A protein surface that mixes small nonpolar side chains with charged ones poses a double problem: a binder must cover the greasy parts without stranding a charge away from water. Here the target is the very short patch repair endonuclease of Pseudomonadota, and the binder is a helical miniprotein of 65 residues.

Target sequence: MSDPLAGERRSALMRSVRRSDTTPEIVVRRLLHALGVRFRLHRKDLPGTPDIVLPGRRTVIFVHGCFWHRHEGCSKATFPKTRRDFWSEKFVANVARDVAKTAALEGDGWKVRIVWECETRDRYTLALRLADELGIAEPDVRQRFGERPESFRKTAP

Starting binder sequence: QEEMSEEERREMMQFFRRIFRIALRFAKGKDKVSKRKIARALRRYLAGFDPEVVEEALREEMAAQ

Predicted starting complex, target first:
């Protein structure tokens, strides 16, 4: 009746994406691949050299560190109470650059999406969000990923 | 108890105004992006902040330009 093989395959996939050494950008790329979304990397001909480009959807994705790019409401994006002048200058420059890149890309007709590093920790939730933003129905996501992954299966060989 | 005092609100507005001003400078030499497009991008980037503070900062900085 149940198909444990489907659950094990999906769990193994999510586990490989979850590896602690995987950068947030690599997490996003692997999720897009698992969702069946074609993408290109680091197109220098586009303003801001977006981390990930989805040409068929005219969409770019930036994968942002929460502290440096000021992810509001995030525990990683605290505003330091000491050396506020120093941190203010760094944050202003980073955010201003991000704003200019976004404006240039949107001016060229691209949709701009941001994935924050803290969001890459819950890969299943991120996959659902990406799918929703990209028009992939939730049942298709569940078919591709199954239920919330468990980290119990050793990766063969 | 009071999370956003008037002084803190002013500080955030000045922070947002500086971001907008500097973003205009970053855009000047590359793609010549209009002030309206920069403002739209700023609103999207700062969507997690209080929109009233963001809009007031944009309005004040646009008037100063």

Every structure and every effect on binding described here comes from computer prediction, and none is measured. Each step makes substitutions in the incumbent, the best design so far. The starting binder has no reliable placement on the target, so it offers no contacts to reason from.

Step 1 makes K37R and R44L in the binder's second helix, and the variant is predicted to engage the target less tightly than the incumbent. One substitution keeps a positive charge and the other removes one. Neither version docks convincingly, so contacts cannot explain the difference.

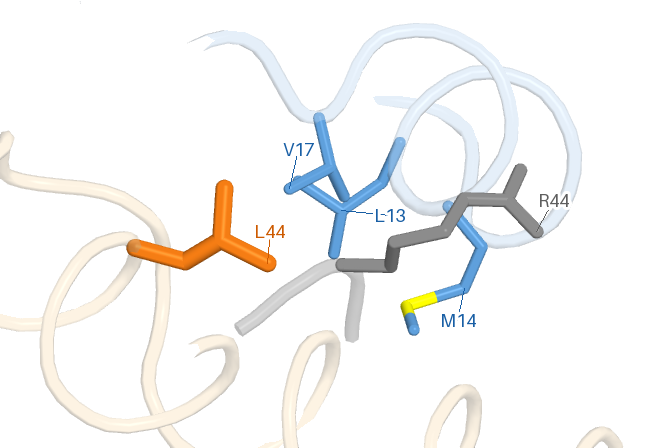
R44L near target L13, M14 and V17, with the old binder overlaid on the new pose; old side chains are gray, new ones orange and target residues blue. Only one of the repeated predictions is pictured each time, with dashes for its possible hydrogen bonds; some don't hold up in repeat predictions, and the text doesn't count them.

Step 2 combines I22Y, L42I and F49N, and the modelled interaction suffers. The first helix gains an aromatic ring, the second gains a beta-branched residue, and a loop trades a ring for an amide. The placement stays uncertain.

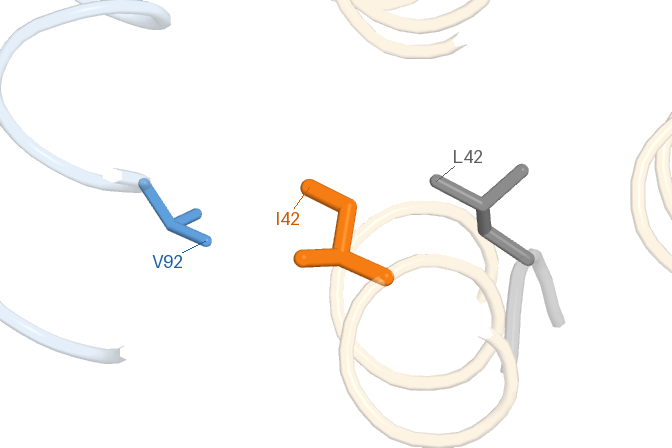
L42I near target V92, with the old binder overlaid on the new pose.

Step 3 tries A23L and I38K, and the verdict is poorer predicted binding. Extra bulk in the first helix and a new charge in the second could each disturb packing, but without a dependable pose that is conjecture.

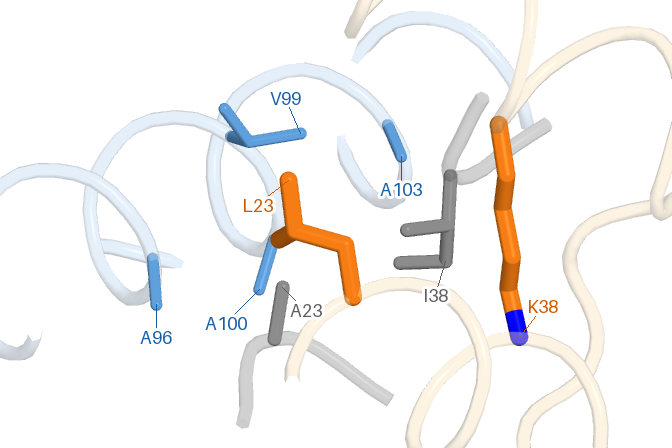
A23L and I38K with target A96, V99, A100 and A103.

In step 4, A41S and R44K leave the binder about as sticky as before in the prediction. Both are mild changes to the second helix, adding a hydroxyl and exchanging one cation for another. No definite pose emerges, and the incumbent stays.

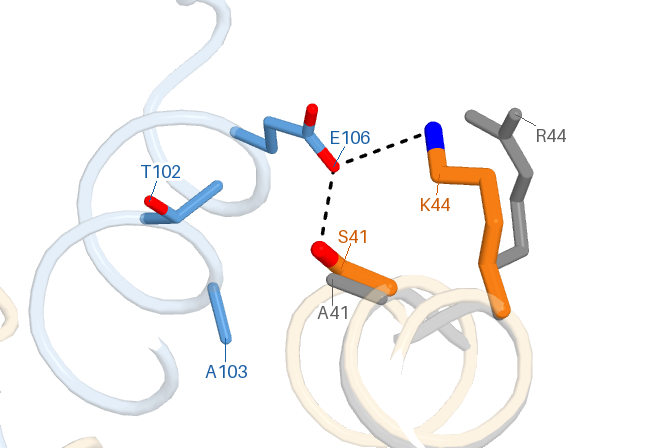
A41S and R44K near target T102, A103 and E106, with the old binder overlaid on the new pose.

Step 5 pairs L42I with F49Q, giving a binder expected to hold the target less tightly. As in step 2, isoleucine at 42 accompanies an amide at 49, so their effects cannot be separated. The docking remains unresolved.

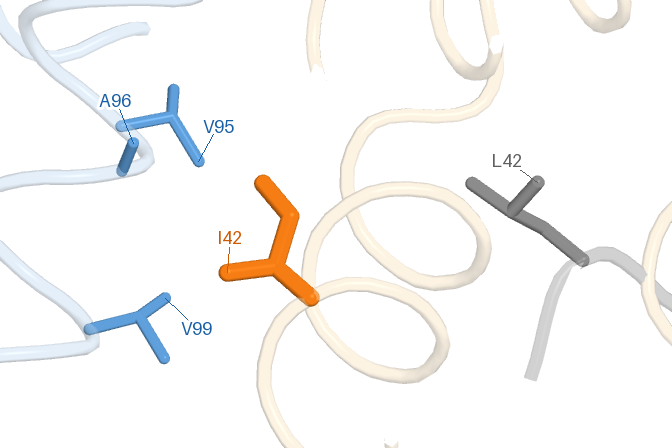
L42I near target V95, A96 and V99, with the old binder overlaid on the new pose.

Step 6 introduces I22W and Y45W, and the computed interaction weakens. Each helix receives a tryptophan, which offers a broad nonpolar face but needs room. The added surface does not settle the binder anywhere.

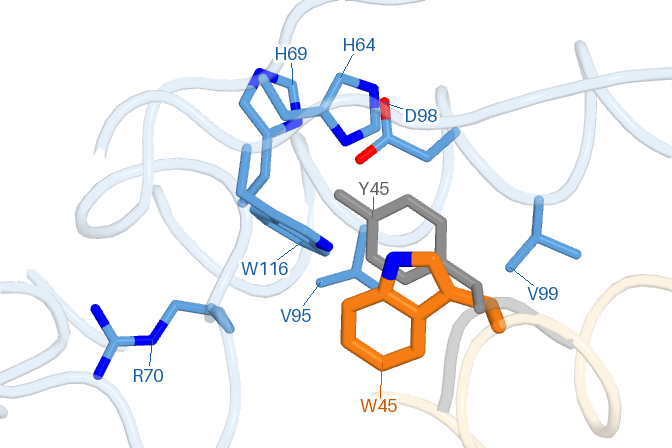
Y45W with target H64, H69, R70, V95, D98, V99 and W116.

Step 7 brings I19D, K37N and A41L, and predicted binding is poorer. The first helix trades a hydrocarbon for an acid, while the second loses a charge and gains bulk. There are still no trustworthy contacts to apportion the loss.

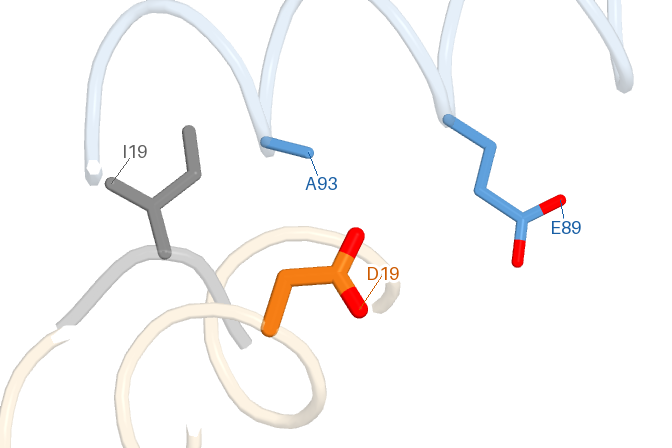
I19D near target E89 and A93, with the old binder overlaid on the new pose.

In step 8, V33I, I38T and A41N make the modelled binder less sticky. A loop residue grows slightly and two positions in the second helix turn polar. Threonine and asparagine are weak helix formers, which may matter, though the pose is too uncertain to tell.

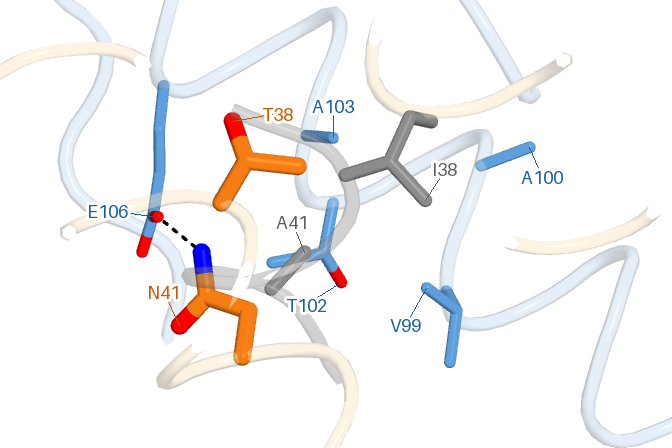
A41N and I38T with target V99, A100, T102, A103 and E106.

Step 9 makes I19N, I22N and F49L, and the variant is predicted to grip less tightly. Two isoleucines a turn apart on the first helix become amides, and the loop loses its ring. The binder again finds no clear site.

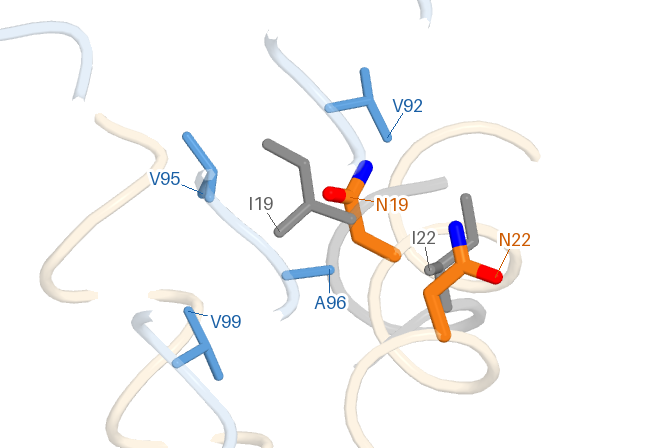
I19N and I22N with target V92, V95, A96 and V99.

Step 10 tests F26D and R44V, and the predicted interaction suffers. An acid replaces a ring in the first helix and the second loses a cation, making the binder less positive. Its position remains undetermined.

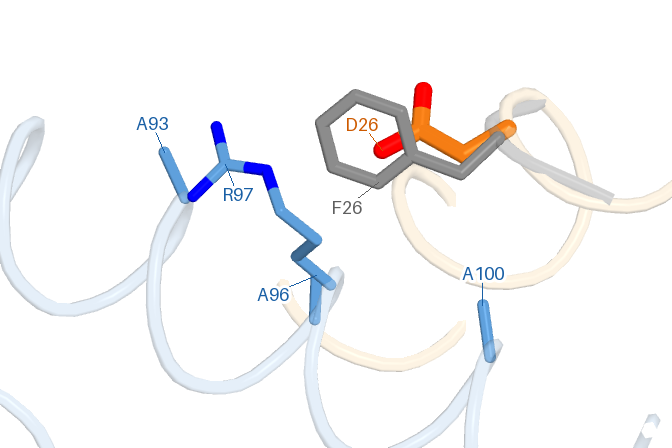
F26D with target A93, A96, R97 and A100.

Step 11 combines K37M and R44F, with poorer computed binding as the result. Two cations on the second helix become hydrophobic, yet no firm pose appears. The starting sequence remains the incumbent.

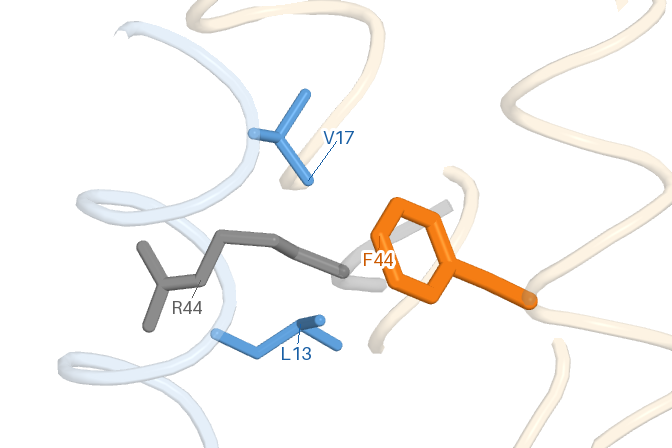
R44F near target L13 and V17, with the old binder overlaid on the new pose.

In step 12, M12R and R18L render the binder far stickier in the prediction. Both lie in the first helix, and a well-defined pose now appears. The binder's R12 lies against the target's loop residue E72 and forms a salt bridge with it, while L18 packs against V92 on a target helix.

The pair in effect moves an arginine from a spot facing hydrocarbon to one facing an acid. That is a plausible reason for the gain, although neither substitution is tested alone. Both are carried forward in the new incumbent.

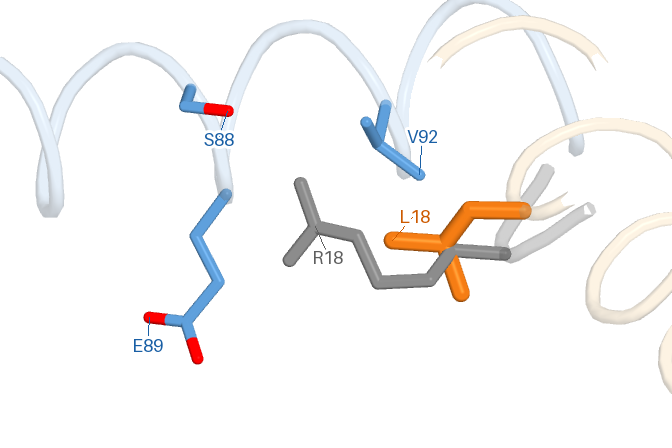
R18L with target S88, E89 and V92.

Step 13 makes E2P, R44I and G48R, and this binder is predicted to engage the target far less tightly. Position 2 has no lasting contact either way. The binder's R44 forms a salt bridge with target E106, albeit near the like charge of R113, whereas I44 only grazes target T102, E106 and I114. The new R48 in the binder's loop hydrogen-bonds to target H71, and binder F26 picks up target A100.

The telling change may be at an untouched residue. The binder's Y45 loses its hydrogen bonds to target D98 and the H69 backbone, along with its packing on V95. The new contacts apparently cannot make up for this, and which substitution disturbs the tyrosine is unclear. The incumbent stands.

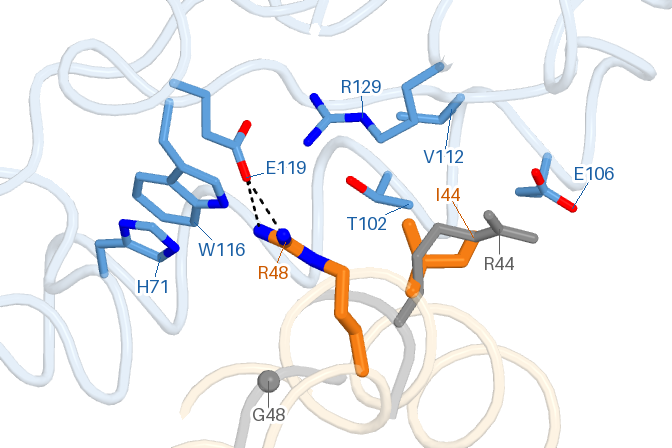
R44I and G48R with target H71, T102, E106, V112, W116, E119 and R129.

Step 14 applies F15N, I19K and F26G, and the modelled interaction suffers badly. In the incumbent these residues form a nonpolar stripe along the first helix: F15 covers target F91 and V92, I19 covers V92, V95 and A96, and F26 covers A96 and R97. With an amide, a cation and a glycine in their places, the defined pose disappears. The stripe as a whole seems essential, and the variant is dropped.

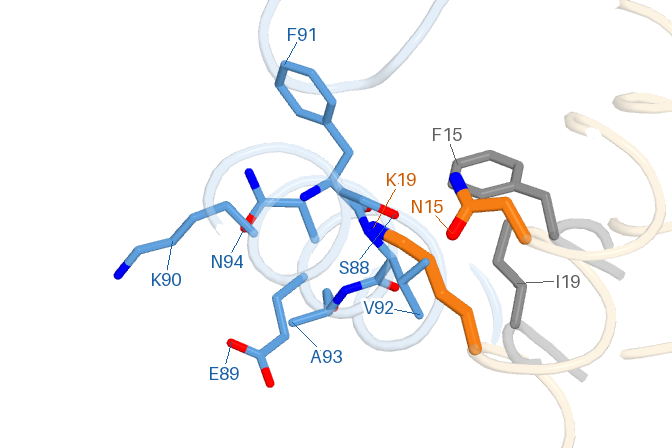
I19K and F15N near target residues S88 through N94, with the variant overlaid on the earlier design's pose.

Step 15 tries I19V, I22E and R44I, and the verdict is improved predicted binding. The binder's V19 keeps isoleucine's contacts with target V92, V95 and A96, and E22 still rests on A96. I44 gives up the salt bridge to target E106 but packs against that residue. Elsewhere, binder F15 reaches target V95 and binder V33 reaches target A104.

The smaller valine may let the helix settle closer while staying nonpolar, unlike the aspartate, asparagine and lysine tried there. R44I now features in both a loss and a gain, so its salt bridge looks dispensable and its own contribution is unknown. All three substitutions pass to the new incumbent.

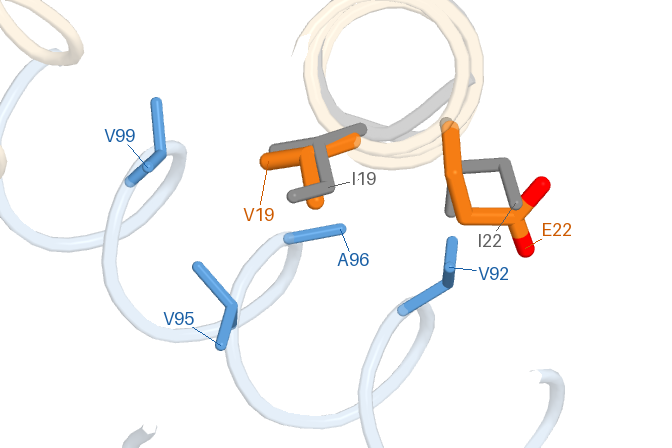
I19V and I22E with target V92, V95, A96 and V99.

In step 16, R36E and L58I make the binder stickier by prediction. They sit in the second and third helices, and neither position touches the target steadily before or after, so contacts do not explain the gain. An effect on overall charge or on the binder's own packing is possible. Both are kept.

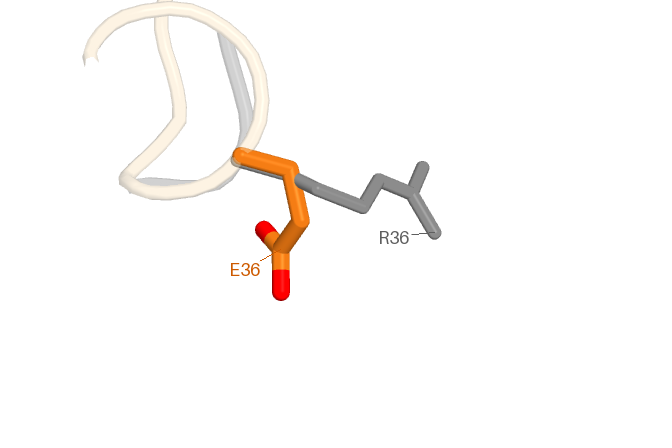
R36E, with no target residue close enough to be drawn.

Step 17 makes F26G, Y45I and D50N, and the variant is expected to bind less tightly than the incumbent. Glycine abandons the contacts of binder F26 with target A96 and R97. The binder's Y45 packs among target H64, V95, D98, V99, I114 and W116 and hydrogen-bonds to D98 and the H69 backbone. Isoleucine, lacking both ring and hydroxyl, keeps only the packing on D98 and V99.

The binder's N50 merely brushes target E72. Binder I38 takes up contact with target V99 as L42 loses it, and the salt bridge from binder K32 to target D108 breaks. Removing two aromatic anchors probably accounts for the decline, though their shares are unknown. The incumbent is retained.

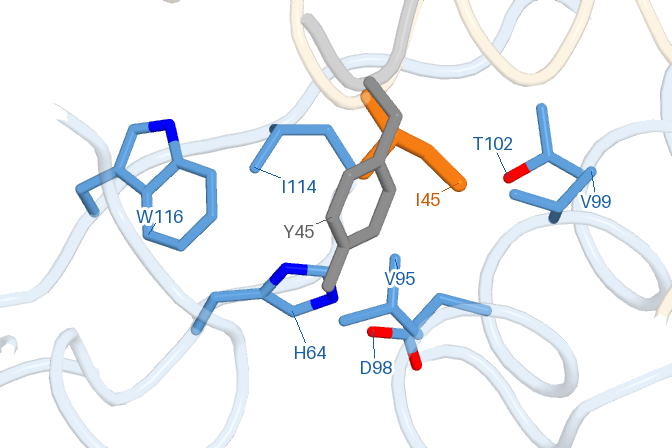
Y45I with target H64, V95, D98, V99, T102, I114 and W116.

The best design overall is the one from step 16, carrying M12R, R18L, I19V, I22E, R36E, R44I and L58I. It has a confidently modelled interface and is predicted to bind far better than the start.

Final binder sequence: QEEMSEEERRERMQFFRLVFREALRFAKGKDKVSKEKIARALRIYLAGFDPEVVEEAIREEMAAQ

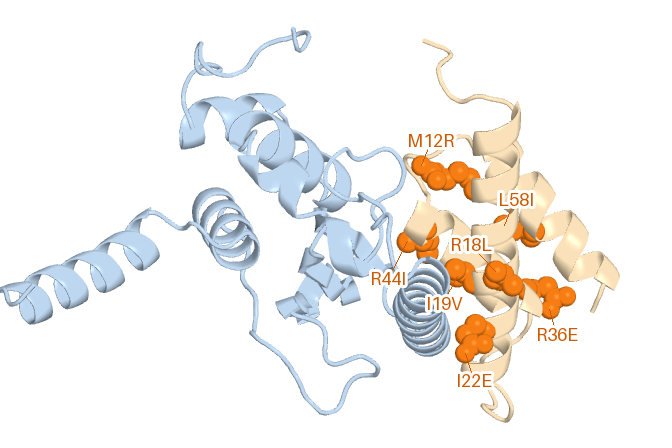
The final complex, with the target pale blue, the binder pale orange and side chains that differ from the start as orange spheres.

The predictions favor nonpolar cover along the target helix from F91 to A104. The binder's first helix supplies it through F15, L18, V19, A23 and F26, with position 22 accepting glutamate, and V33, A41 and L42 continue it around target V99 and A103. At binder position 45 they favor tyrosine, whose ring lies among target H64, I114 and W116 and which also hydrogen-bonds to D98 and the H69 backbone.

Around this core, the modelled interface pairs binder cations with target acids: R12 with E72, R40 with E106 and K32 with D108. Binder F16, L46 and F49 also pack around target E72, and position 44 need not be charged. With the caution that substitutions always come in groups, the predictions argue against polar or charged residues at binder positions 15 and 19, against stripping the ring from 26, and against anything that replaces or dislodges Y45.